Biochemist: A tyrosine on one strand of our target, a DUF2513 domain-containing protein from Lactobacillaceae, sits amid the loops of a nanobody binder.

The target is: MKLNPDCIRDILLAVEDTSSYGKIISSFELYKSKSLSNYSENEILYHVRQLAWSKMLEQTDFYLDNSFSILDLSPQGHEFLNNIRSDDNWNKTKEFSGKLGSFAISTLQSVASSVMSISIQKYLGL

The starting nanobody is: EVQLVESGGGVVQPGGSLRLSCAASGFTFSRYKLYWYRQAAGIERELIASIHPEGYQYYVDSVKGRFTISRDNSENTMYLQMNSLRAEDTGLYYCTAERGYRVGDPSYAPEIYWGQGTLVTVSS

Structural biologist: That is Tyr63, numbering each chain sequentially rather than by an antibody scheme. All structures and binding effects here are computed predictions, not laboratory measurements.

Biochemist: The first mutant changes the binder's tyrosine 56 to isoleucine in CDR2 and arginine 102 to leucine in CDR3. What happens?

Structural biologist: Tyr56 rests on target Phe28, while Arg102 touches target Gln59 and salt-bridges Asp61. The modelled interaction gets much weaker, with no reliable pose to show which loss matters.

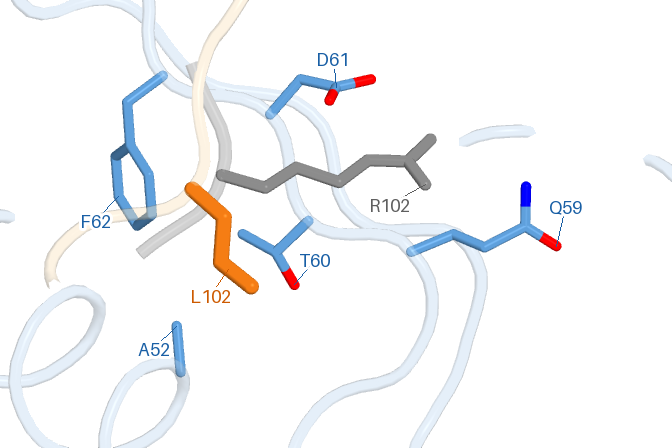
Arginine 102 to leucine, old side chain gray and new orange, with target residues including Gln59 and Asp61 in blue. The close-ups each come from a single predicted structure, whose polar contacts are dashed; the description keeps to bonds found in a majority of the models.

Biochemist: And arginine 102 to leucine with glutamate 54 to valine?

Structural biologist: Glu54, in CDR2, contacts target Ile24 and Ser26 and hydrogen-bonds to Ser69. Predicted binding is about unchanged. Val54 meets target Ser26 and Phe28, while Leu102 only grazes the strand. That casts suspicion on Ile56 in the previous mutant.

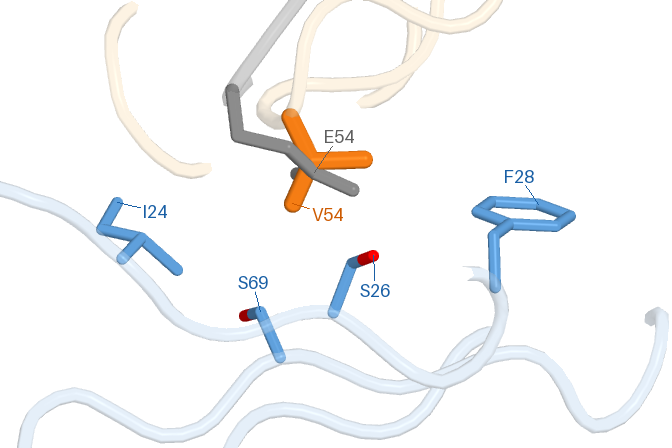
Glutamate 54 to valine, with target Ile24, Ser26, Phe28 and Ser69.

Biochemist: What about proline 53 to tyrosine with arginine 102 to glycine?

Structural biologist: Pro53, in CDR2, lies against target Tyr63. The pair is predicted to weaken binding. Tyr53 reaches target Ile24, Asp61 and Ser69 instead, and Gly102 loses the salt bridge. Either added bulk or a floppier CDR3 could be responsible.

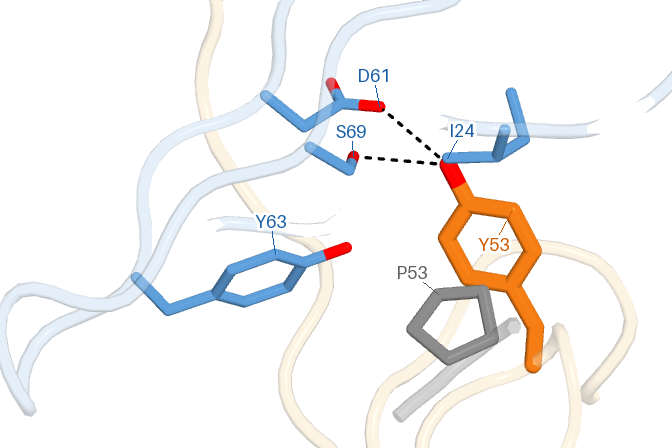
Proline 53 to tyrosine, with target Ile24, Asp61, Tyr63 and Ser69.

Biochemist: Tyrosine 101 to glutamate with arginine 102 to tryptophan?

Structural biologist: Tyr101, in CDR3, leans on target Phe62, and their backbones hydrogen-bond. Predicted binding weakens greatly, and no dependable pose emerges. Adding an acid while removing a positive charge may suit the strand around target Asp61 poorly.

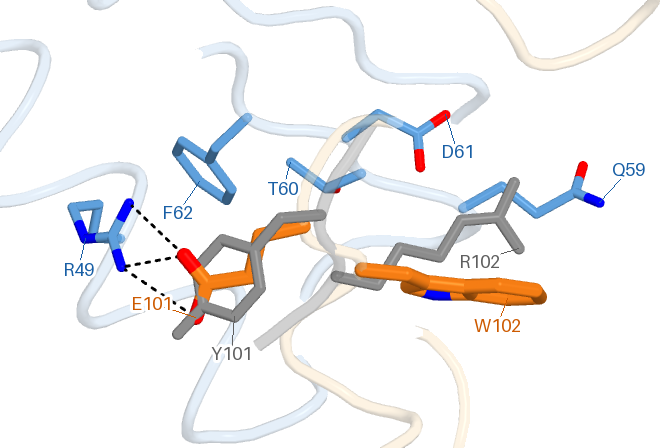
Tyrosine 101 to glutamate and arginine 102 to tryptophan, with target Arg49, Asp61 and Phe62.

Biochemist: Still from the starting design, proline 53 to methionine, replacing the ring against target Tyr63?

Structural biologist: That is predicted to strengthen binding, giving the best design so far. Met53 hardly reaches Tyr63, but the nanobody shifts: its Tyr35, Tyr56 and Tyr101 gain contacts with target Asp65, Glu29 and Trp53, respectively. The benefit may come from that repositioning.

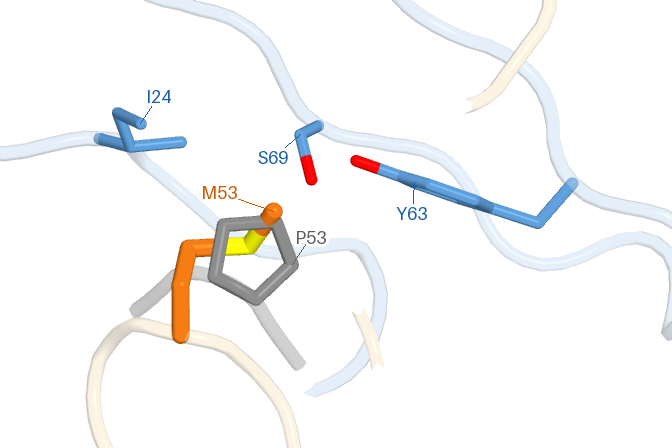
Proline 53 to methionine, with target Ile24, Tyr63 and Ser69.

Biochemist: Keeping Met53, what does tyrosine 101 to methionine do?

Structural biologist: Tyr101 now rests on target Trp53. The modelled interaction stays about level, so tyrosine remains. Met101 loses that packing but keeps the backbone bond to target Phe62, suggesting the ring is dispensable in this pose.

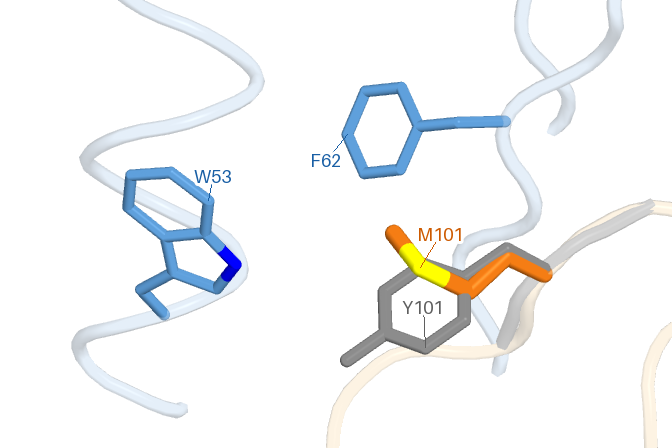
Tyrosine 101 to methionine, with target Trp53 and Phe62.

Biochemist: Tyrosine 56 to histidine with glycine 100 to proline?

Structural biologist: Tyr56 touches target Ser26, Phe28 and Glu29; Gly100, in CDR3, skims target Phe62 and Tyr63. The modelled interaction gets stronger, and both mutations carry forward. In a shifted pose, His56 keeps Phe28, Pro100 presses on target Asp61 and Tyr63, and binder His52 regains Phe28 and Tyr63. Proline may also stiffen the loop, but neither mutation can take sole credit.

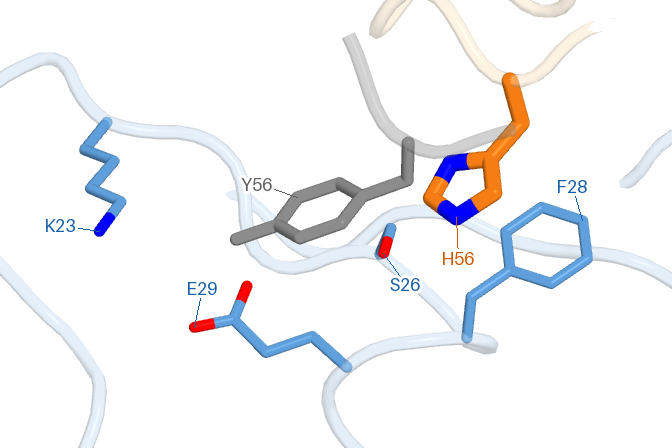
Tyrosine 56 to histidine, with target Ser26, Phe28 and Glu29.

Biochemist: How about tyrosine 101 to glutamate with arginine 102 to histidine?

Structural biologist: Tyr101 now hydrogen-bonds to target Arg49 and lies against Phe62 and Tyr63; Arg102 still pairs with target Asp61. Binding is predicted to weaken sharply. Glu101 salt-bridges Arg49 and His102 hydrogen-bonds to Asp61, but the pose moves. These bonds apparently cannot replace the lost packing and original charge pair.

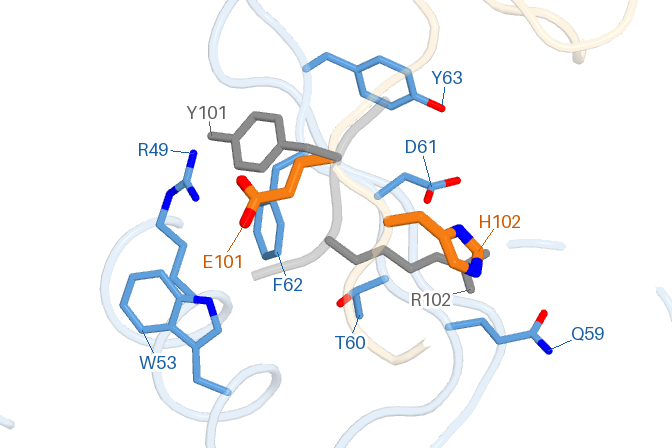
Tyrosine 101 to glutamate and arginine 102 to histidine, with target Arg49, Asp61, Phe62 and Tyr63.

Biochemist: Arginine 31 to aspartate with glutamate 54 to alanine?

Structural biologist: Arg31, in CDR1, salt-bridges target Asp61, touches Ile24 and hydrogen-bonds to Gln59, Tyr63 and Ser69. Glu54 lies on target Ser26 and Phe28. The modelled interaction gets weaker. The binder shifts, and neither replacement holds a stable contact. An acid facing Asp61 is a plausible cause.

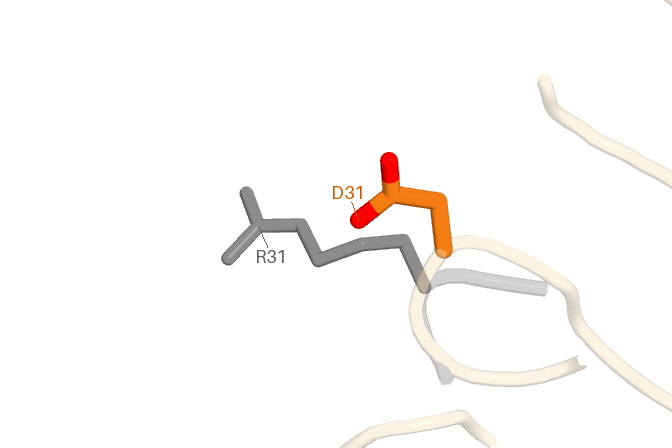
Arginine 31 to aspartate, with the old binder overlaid on the new pose and no target residue near enough to draw.

Biochemist: What if glutamate 54 goes to aspartate, and glutamate 98 to aspartate too?

Structural biologist: Glu98, in CDR3, contacts target Tyr63 and Leu64, hydrogen-bonding to the latter's backbone. The shorter acids are predicted to weaken binding greatly. Asp98 keeps those contacts, while Asp54 bonds to target Ser26 but sits near Glu29. Repulsion may contribute, though shortening residue 98 could also cost something.

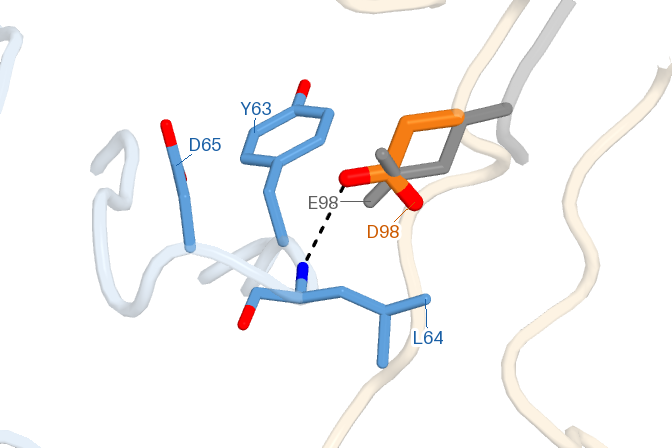
Glutamate 98 to aspartate, with target Tyr63, Leu64 and Asp65.

Biochemist: Methionine 53 to isoleucine with proline 100 to arginine?

Structural biologist: Met53 now touches target Ile24, and Pro100 sits on target Asp61 and Tyr63. The modelled interaction gets far weaker, leaving no trustworthy pose. Arginine may not fit proline's space, but branched isoleucine could also interfere.

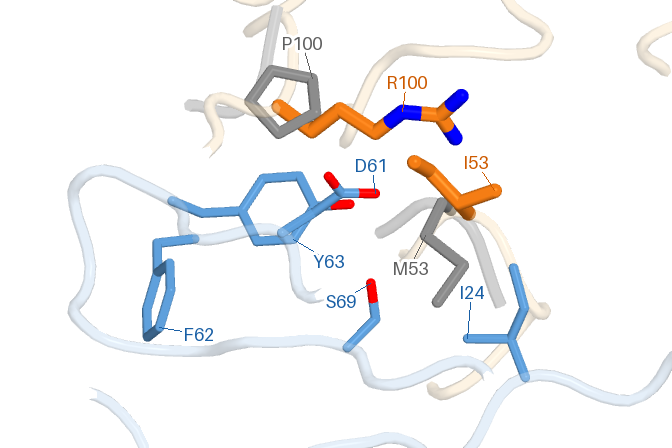
Proline 100 to arginine and methionine 53 to isoleucine, with target Ile24, Asp61 and Tyr63.

Biochemist: And arginine 31 to serine alone, within that network around target Asp61?

Structural biologist: It is predicted to weaken binding. Ser31 merely brushes target Tyr63, probably being too short to reach arginine's other partners, and it offers Asp61 no countercharge.

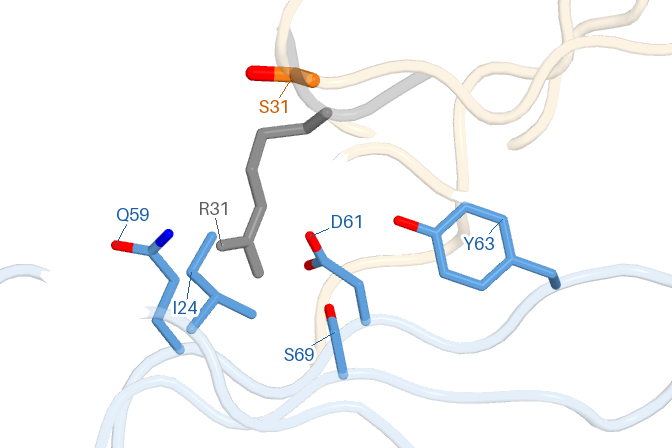
Arginine 31 to serine, with target Ile24, Gln59, Asp61 and Tyr63.

Biochemist: What about returning methionine 53 to proline, from its place on target Ile24?

Structural biologist: Predicted binding holds about steady, so Met53 stays. Pro53 settles on target Tyr63 again. Methionine's earlier advantage seems to fade once His56 and Pro100 are present.

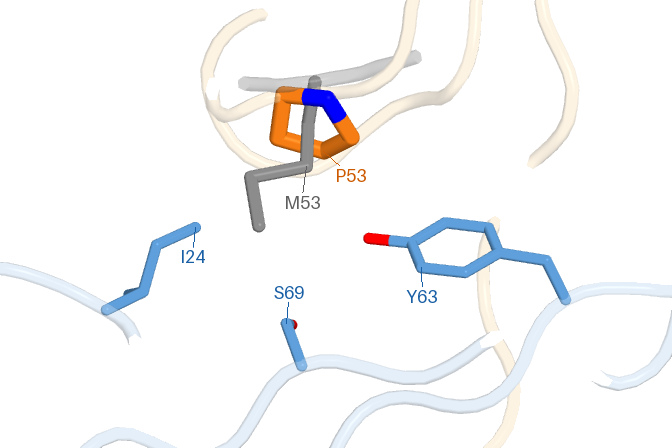
Methionine 53 to proline, with target Ile24, Tyr63 and Ser69.

Biochemist: Arginine 31 to lysine with tyrosine 32 to tryptophan?

Structural biologist: Unlike well-connected Arg31, binder Tyr32 only grazes target Tyr63. The modelled interaction is essentially unchanged, and neither mutation is kept. Trp32 makes no lasting contact, and Lys31 retains just the backbone bond to Tyr63. A long, positive side chain may suffice even without the salt bridge.

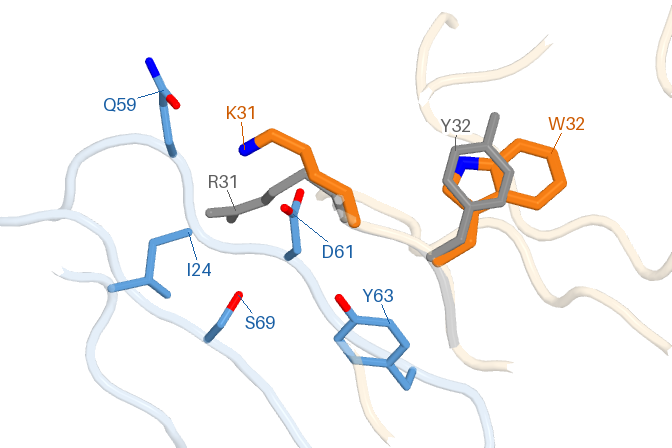
Arginine 31 to lysine and tyrosine 32 to tryptophan, with target Asp61 and Tyr63.

Biochemist: Tyrosine 101 to isoleucine with arginine 102 to asparagine?

Structural biologist: The originals span target Arg49, Gln59, Asp61, Phe62 and Tyr63. Here the modelled interaction gets weaker. Ile101 keeps only the backbone bond to Phe62, and Asn102 hydrogen-bonds to target Thr60 and Asp61. Lost ring contacts, lost charge or both may explain it.

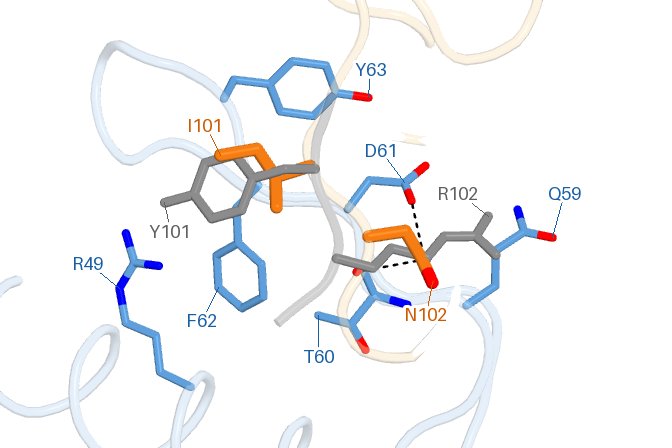
Tyrosine 101 to isoleucine and arginine 102 to asparagine, with target Arg49, Thr60, Asp61 and Phe62.

Biochemist: Methionine 53 to proline with glutamate 54 to serine?

Structural biologist: Met53 rests on target Ile24, and Glu54 on target Ser26 and Phe28. The pair is predicted to strengthen binding and is kept. Pro53 meets target Tyr63, while Ser54 makes only glancing contact. Since proline alone changes little, serine likely supplies the gain, perhaps by removing an acid near target Glu29.

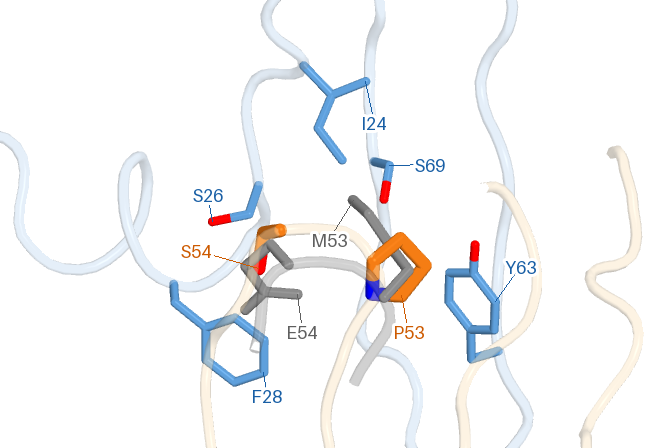
Methionine 53 to proline and glutamate 54 to serine, with target Ile24, Ser26, Phe28 and Tyr63.

Biochemist: Which design is best overall?

Structural biologist: That one, with predicted binding far stronger than at the start. It carries Ser54, His56 and Pro100, with the original Pro53 restored.

Its sequence is: EVQLVESGGGVVQPGGSLRLSCAASGFTFSRYKLYWYRQAAGIERELIASIHPSGHQYYVDSVKGRFTISRDNSENTMYLQMNSLRAEDTGLYYCTAERPYRVGDPSYAPEIYWGQGTLVTVSS

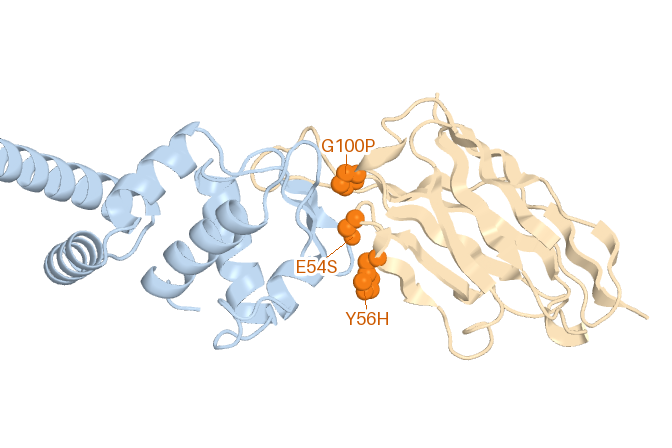
The whole final complex, target pale blue and binder pale orange, with side chains that differ from the start as orange spheres.

Biochemist: So what does this target want from a binder?

Structural biologist: The predictions favor surrounding target Tyr63 with the binder's Lys33, His52, Pro53, Glu98, Pro100 and Tyr101. They favor positive side chains at binder positions 31 and 102 near target Asp61, although 102 can tolerate leucine alongside Val54, and at 33 near target Asp65. Rings at binder positions 52 and 56 cover target Phe28, while nonpolar Val103 covers target Trp53 and Phe62, and Pro110 and Ile112 cover target Leu64.

In the binder, they also favor a small, neutral serine at 54 and an uncharged residue at 101 whose backbone pairs with target Phe62. They argue against a short side chain at 31. Less certainly, because these mutations come in pairs, they disfavor glutamate at 101, isoleucine at 56, aspartates at 54 and 98, and isoleucine at 53 with arginine at 100.